The target was a putative lipoprotein from Paracoccaceae.

Target sequence: MKRAALLFGLLILAACGGPGSAPKNLDDACSIVRQNPTYLKAFKKTQGKWGIPVALQMAVIYQESKFRAKARTPFRYSMGVIPMGRQSSAYGYSQALDATWDEYRRKTRSLGAKRHNIGDATDFMGWYMDQSYEKVGISKTDTAAQYLAYHEGHTGYSKRTYRKKPWLVRISKELESRAFEYHTQLIACGKL

Starting minibinder sequence: ERNIVKEYDKMDAAKEVLKARGFSLKGFSQAQLEKAFFAALKDNPNFTAEDLAPLMKAELEKM

Predicted starting complex, target first:
């Protein structure tokens, strides 16, 4: 009872004061953009600027952060008790690493950009995927390939590192299906 | 919140630890490797890949 009440209390606090305004129904794109009206504006701006479809952006954000503005990787503990820091510096909607985010800010002159701001996060994703198109030849509408390069980096993708990761290839195809469903939903509810 | 790709990244790191310690993975399917890793992770979600590797090995040896 006391342990269950404590866990329930922590879960409630995380849900009530947790990172950003995470959507309640992640399988319904219309629900996502209705709950957070600024999201759709950000996605459309990135589509116009970088050519990356709204639904593709949403599928990648779903995978990277579940739309949590301040998503972080967990702390690691040696022997279960010795803190070793977080799994990586990945942060925010896009889960961009510190080094990649710093490069984005420098190259786009976006020095005040924040990974927990949806407009900045989607602009980063668009910039990165534009490079995946320009440097690696990945179509801007190819959700699976764009995600493989997003995860593995441009060098890793070019070396076909994903071929040794059947789980990653499986997830990239699942994201392609999710992007298709998001797109269909947004058309049906008049948001696209 | 759970991020399945980060968990799989940790699985691949644990596999590399096992290979570096001389344990061959060649006799196991992808499904067996996943089952063993996630069994180890279930009760030890914050463990490093180095600490999960021997737990994953113990699960594989039961198969």
């Amino acid at each position: 009872m006391k342990r269950a009440a404590l866990l329930f209390g922590l879960l409630i606090l995380a849900a009530c004061g947790g990172p950003g305004s995470a959507p309640k129904n992640l399988d319904d794109a219309c629900s996502i953009v209705r709950q957070n009206p600024t999201y759709l504006k950000a996605f459309k701006k990135t589509q116009g600027k970088w050519g990356i479809p709204v639904a593709l952006q949403m599928a990648v954000i779903y995978q990277e952060s579940k739309f949590r503005a301040k998503a972080r990787t967990p702390f690691r503990y040696s022997m279960g008790v010795i803190p070793m820091g977080r799994q990586s510096s990945a942060y925010g909607y896009s889960q961009a690493l510190d080094a990649t985010w710093d490069e984005y800010r420098r190259k786009t002159r976006s020095l005040g950009a924040k990974r927990h701001n949806i407009g900045d996060a989607t602009d980063f994703m668009g910039w990165y995927m534009d490079q995946s198109y320009e440097k690696v030849g990945i179509s801007k509408t190819d959700t699976a390939a764009q995600y493989l390069a997003y995860h593995e980096g441009h060098t890793g993708y070019s070396k076909r590192t994903y071929r040794k990761k059947p789980w990653l290839v499986r997830i990239s195809k699942e994201l392609e299906s999710r992007a298709f469903e998001y797109h269909t939903q947004l058309i049906a509810c008049g948001k696209l | 919140e759970r991020n399945i790709v980060k968990e799989y990244d940790k699985m691949d790191a644990a596999k590399e630890v096992l290979k570096a310690r001389g344990f061959s993975l060649k006799g196991f399917s992808q499904a067996q490797l996943e089952k063993a890793f996630f069994a180890a992770l279930k009760d030890n979600p914050n463990f490093t890949a180095e600490d999960l590797a021997p737990l994953m090995k113990a699960e594989l040896e039961k198969m």

All structures were computed rather than measured, so every effect on binding described here is a prediction.

The first variant was p.Asp12Ser + p.Phe47Gln. Asp12, in binder helix 1, had hydrogen-bonded to and rested against target Trp167, while Phe47, in a loop, lay on target Met79 and Gly80. The pair was predicted to be strongly deleterious, and the starting design remained the baseline. No reliable bound arrangement emerged. Serine may have been too short to reach the tryptophan, but the two effects could not be separated.

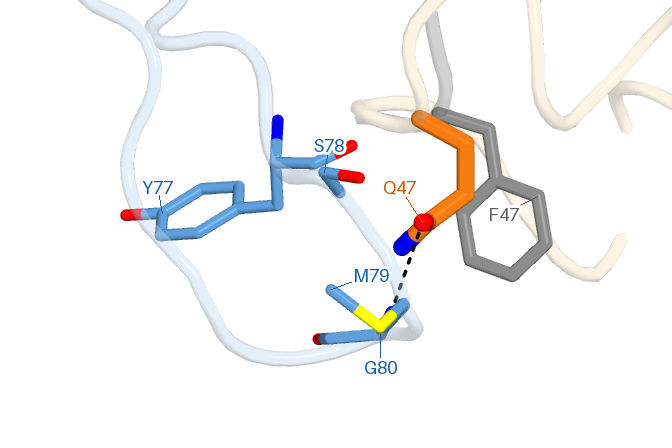
Binder p.Phe47Gln beside target Tyr77, Ser78, Met79 and Gly80, with the old side chain gray, the new one orange and target residues blue. The close-ups each come from a single predicted structure, whose polar contacts are dashed; the text counts only contacts that most of the models share.

In p.Lys6Gln + p.Gln32Glu, the original helix 1 lysine had leaned on target Thr73 and hydrogen-bonded through its backbone to target Gln87; Gln32, in helix 2, had no consistent partner. This variant came out far behind in the prediction and was dropped. Its placement was uncertain, possibly because position 6 had lost a long, positively charged side chain.

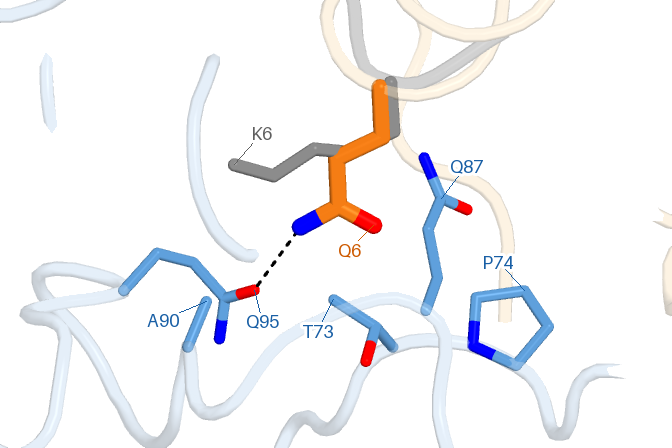
Binder p.Lys6Gln with target Thr73, Pro74, Gln87, Ala90 and Gln95.

Next came p.Ile4Lys + p.Thr48Ser. Ile4, in helix 1, had met target Ile171, and the loop residue Thr48 had grazed target Arg76, Tyr77, Ser78 and Met84. The result was inferior by the score and was not kept. The complex could not be modelled with confidence. Both changes removed a branched side chain, which may have cost nonpolar contact.

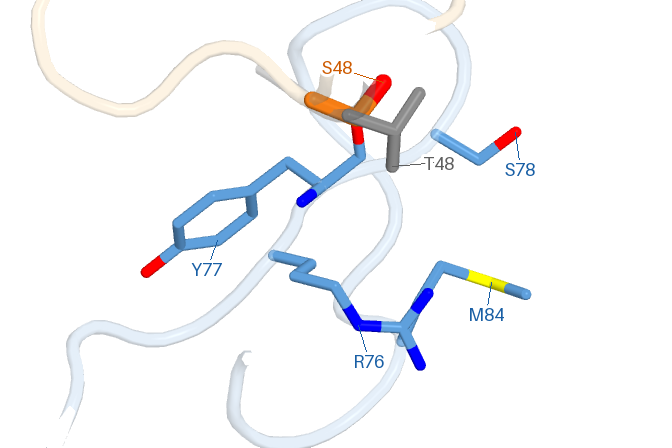
Binder p.Thr48Ser with target Arg76, Tyr77, Ser78 and Met84.

Variant p.Lys6Asp + p.Tyr8Gln altered two helix 1 residues: the lysine beside target Thr73 and Gln87, and a tyrosine that covered target Trp167 and Ile171 while hydrogen-bonding to Arg170. The modelled interaction got much weaker, so the baseline stood. No dependable docking was found. Charge reversal near target Glu64 and loss of the aromatic ring were both plausible causes.

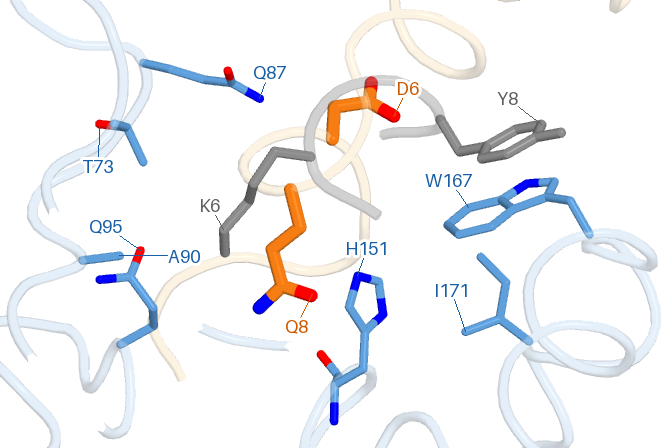
Binder p.Lys6Asp + p.Tyr8Gln, overlaid on the earlier design's pose, with target Thr73, Gln87, His151, Trp167 and Ile171.

The changes p.Val5Ser + p.Lys6Ala replaced the same lysine and its neighbor, a valine nestled among target Gln63, Tyr147, His151, Trp167 and Ile171. They were predicted to be highly deleterious and were discarded. The binder again had no well-defined position. A small polar serine probably suited this largely hydrophobic pocket poorly, and alanine offered little of lysine's reach.

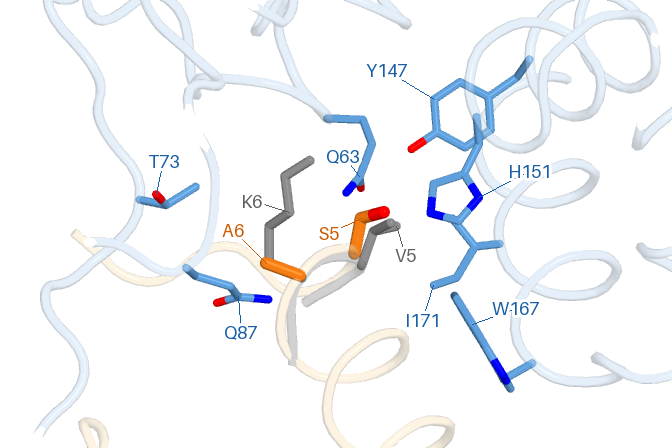
Binder p.Val5Ser + p.Lys6Ala, overlaid on the earlier design's pose, with target Gln63, Thr73, Tyr147, His151, Trp167 and Ile171.

Variant p.Gln30Glu + p.Phe47Ser involved the helix 2 residue lying against target Pro166 and the loop phenylalanine on target Met79 and Gly80. It came out ahead in the prediction and became the baseline. Glu30 kept the proline contact, Ser47 only brushed target Tyr77, and binder Thr48 gained a backbone-to-backbone hydrogen bond with Tyr77. The loop may have settled better along the target strand, or the new negative charge may have suited nearby target Lys165 and Arg170.

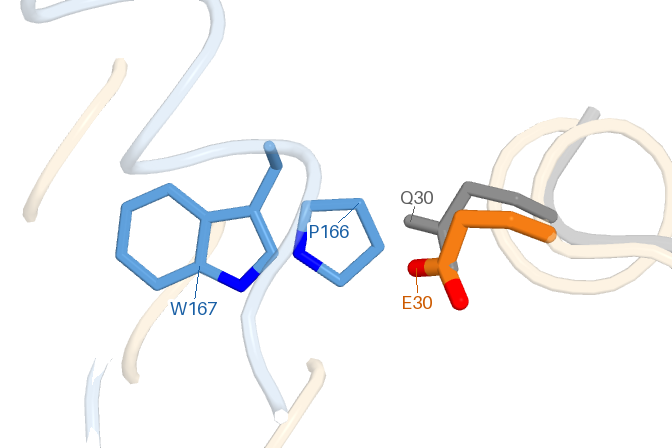
Binder p.Gln30Glu with target Pro166 and Trp167.

With p.Asp12Tyr + p.Asn46Trp, aromatics replaced the aspartate bonded to target Trp167 and a loop asparagine that touched target Tyr77 and paired with its backbone. The variant was markedly inferior by the score and was set aside. Trp46 preserved both Tyr77 contacts. Tyr12 lay against target Lys165 and Trp167 but lacked the hydrogen bond. Binder Met11 now reached Trp167, whereas Val5 lost it along with target Tyr147, suggesting that the added bulk had shifted helix 1.

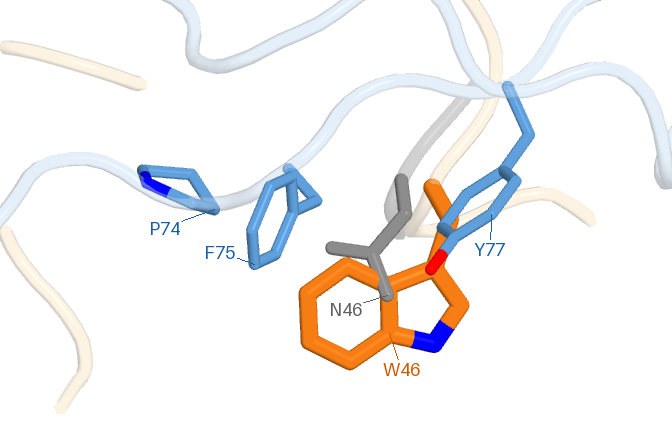
Binder p.Asn46Trp with target Pro74, Phe75 and Tyr77.

In p.Lys6Arg + p.Asp9Glu, both helix 1 positions kept their charge. Lys6 had contacted target Thr73 and Gln87, and Asp9 had hydrogen-bonded to target His151. The modelled interaction got stronger, and both changes were carried forward. Arg6 retained the old contacts, lay along Gln87, and added a salt bridge to target Glu64 and a hydrogen bond to target Gln95. Glu9 rested on His151 and hydrogen-bonded to both it and Gln87. Longer reach probably allowed this polar network, which appeared to outweigh the loss of contacts from binder Val5 to target Tyr147 and from binder Asp51 to target Ser78.

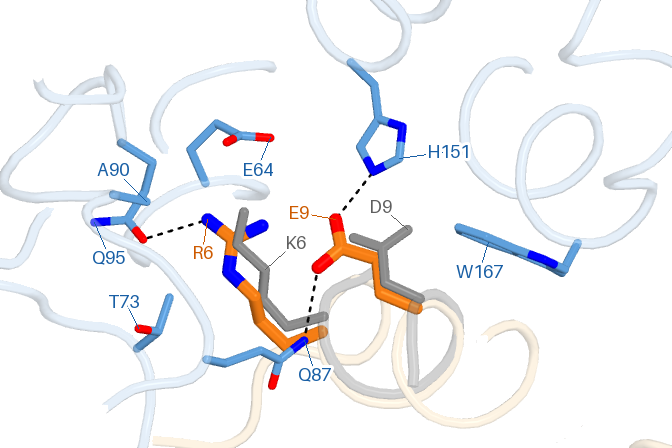
Binder p.Lys6Arg + p.Asp9Glu with target Glu64, Thr73, Gln87, Gln95 and His151.

Variant p.Glu9Trp + p.Ser47Tyr exchanged the glutamate bridging target Gln87 and His151, together with the serine at the fringe of target Tyr77. It fell well behind in the prediction and was not adopted. No trustworthy complex was obtained. Tryptophan could not reproduce the carboxylate's hydrogen bonds, and either ring may have crowded the interface.

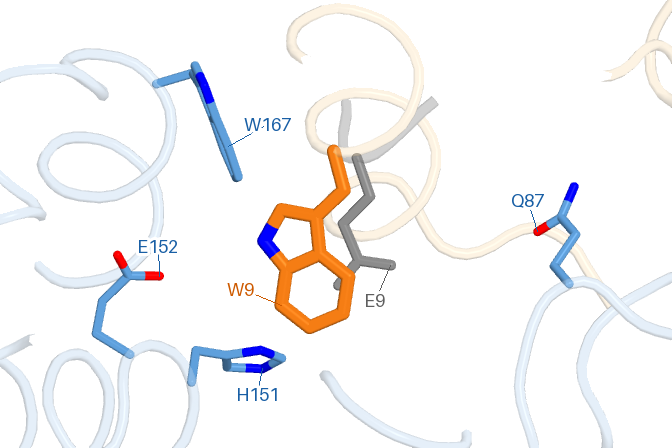
Binder p.Glu9Trp with target Gln87, His151, Glu152 and Trp167.

The pair p.Tyr8Trp + p.Glu30Ile followed. Tyr8 had contacted target Trp167, Arg170 and Ile171, and Glu30 had sat against target Pro166. The predicted effect was strongly deleterious, leaving the baseline unchanged. The binding geometry was unresolved. Tryptophan lacked the hydroxyl that presumably engaged Arg170, and isoleucine removed a charge, so either could have contributed.

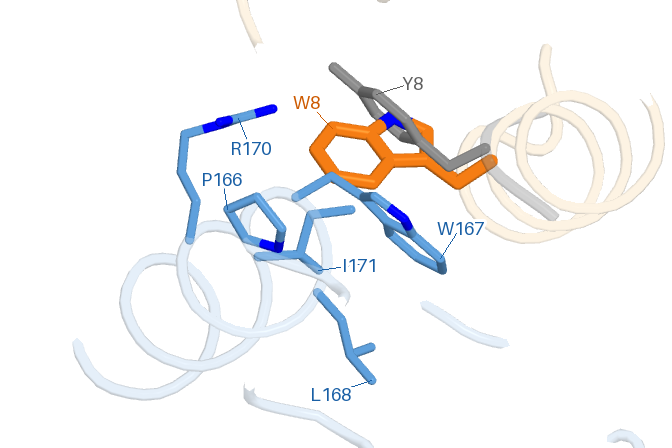
Binder p.Tyr8Trp, overlaid on the earlier design's pose, with target Pro166, Trp167, Leu168, Arg170 and Ile171.

Variant p.Glu9Ala + p.Ser47Gly trimmed the partner of target Gln87 and His151 and the serine skimming target Tyr77. The modelled interaction became far weaker, and neither change was retained. Ala9 touched only target Trp167, while Gly47 stayed peripheral. Binder Val5 regained target Tyr147, but Arg6 lost Gln87 and Glu30 lost target Pro166. Glu9 had probably helped hold the polar network together, although glycine may also have loosened the loop.

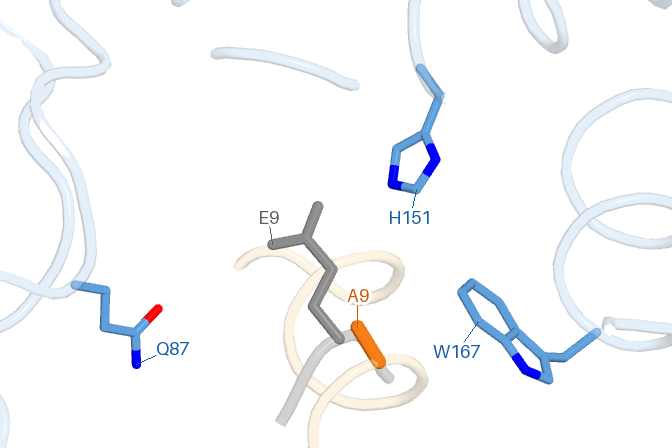
Binder p.Glu9Ala with target Gln87, His151 and Trp167.

Before p.Ile4Leu + p.Glu30Gln, Ile4 was in only marginal contact with target Gln63 and Ile171, and Glu30 lay on target Pro166. The variant proved inferior by the score and was dropped. Leu4 still grazed Ile171 and Gln30 still met Pro166, so the contacts explained little. Loss of the negative charge was one possible cause.

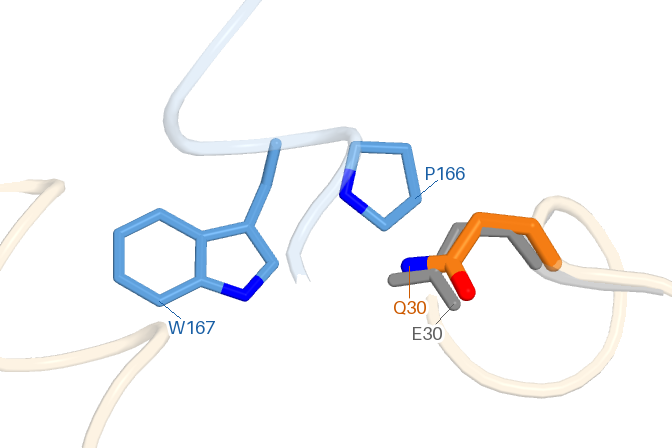
Binder p.Glu30Gln with target Pro166 and Trp167.

In p.Thr48Ile + p.Ala58Glu, the loop threonine had paired with the backbone of target Tyr77 and touched target Ser78 and Met84; Ala58, in helix 3, had no stable target contact. The combination was predicted to be beneficial and became the baseline. Ile48 kept these interactions and also lay against target Arg76, while Glu58 remained without a partner. A larger, nonpolar branched side chain probably covered the strand better, though an indirect contribution from Glu58 was not excluded.

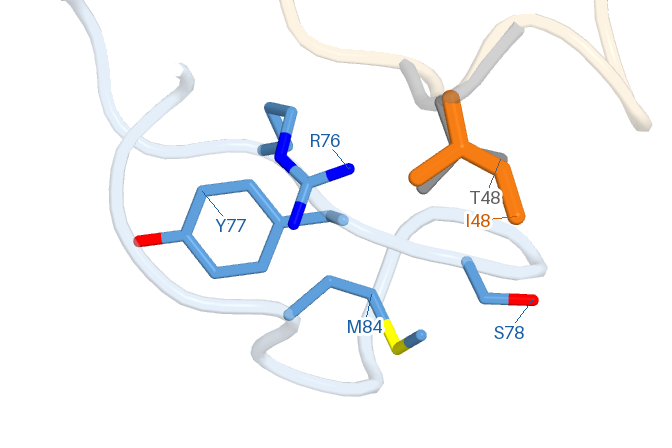
Binder p.Thr48Ile with target Arg76, Tyr77, Ser78 and Met84.

Variant p.Glu30Phe + p.Asp51Glu replaced the glutamate on target Pro166 and a helix 3 aspartate hydrogen-bonded to the backbone of target Met79. It came out behind in the prediction and was not kept. Phe30 reached target Trp167 as well as Pro166, and Glu51 kept its bond while adding contact and a hydrogen bond with target Ser78. However, binder Tyr8 lost target Ile171. The added contacts may not have made up for this or for the missing charge at position 30.

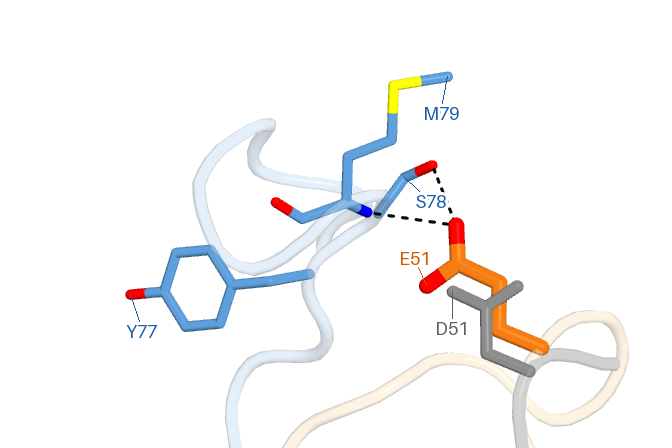
Binder p.Asp51Glu with target Tyr77, Ser78 and Met79.

The changes p.Glu30Asp + p.Ile48Gly shortened the residue on target Pro166 and the one spanning target Arg76, Ser78 and Met84. The modelled interaction got weaker, and the baseline was retained. Asp30 still touched Pro166, and binder Arg2 gained a backbone hydrogen bond to target Lys66. Gly48 kept only the backbone pairing with target Tyr77. Lost nonpolar contact along the strand was a likely cause, although the shorter acid may also have mattered.

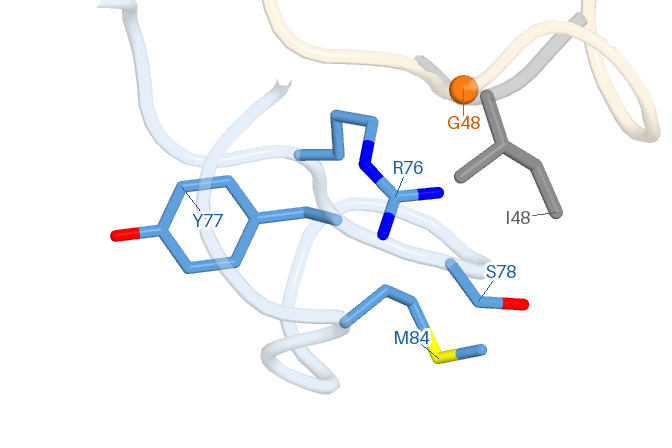
Binder p.Ile48Gly with target Arg76, Tyr77, Ser78 and Met84.

The best design overall carried p.Lys6Arg + p.Asp9Glu + p.Gln30Glu + p.Phe47Ser + p.Thr48Ile + p.Ala58Glu. It was far superior to the starting design by the score, and its interface was predicted with confidence.

Final sequence: ERNIVREYEKMDAAKEVLKARGFSLKGFSEAQLEKAFFAALKDNPNSIAEDLAPLMKEELEKM

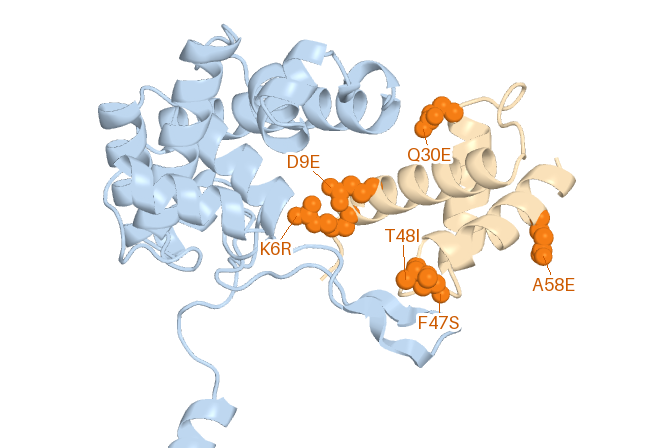
The whole final complex, with the target pale blue, the binder pale orange and side chains differing from the start as orange spheres.

Because changes were always paired, preferences at single positions remained inferences. In binder helix 1, the predictions favored a compact hydrophobic Val5 and an aromatic, hydrogen-bonding Tyr8 over target Trp167 and Ile171, with Asp12 bonded to Trp167. Beside them, they favored long charged side chains: Arg6 for target Thr73, Gln87 and Gln95, and Glu9 for target Gln87 and His151. The salt bridge from Arg6 to target Glu64 did not persist in the final model.

Along the target strand, the predictions favored backbone pairing of binder positions 46 and 48 with Tyr77, a small serine at 47, and a nonpolar isoleucine at 48 against Arg76, Ser78 and Met84. Glutamate was preferred at binder position 30, beside target Pro166. Binder Glu1 and Glu34 formed salt bridges with target Arg68 and Arg170, and binder Asn3 hydrogen-bonded to target Gln63 and Glu64, but these positions were never varied. The predictions argued against shortening binder residues 6, 9, 12 or 48, making position 5 polar, removing the charge at 30, and placing larger aromatics at 8, 9 or 12.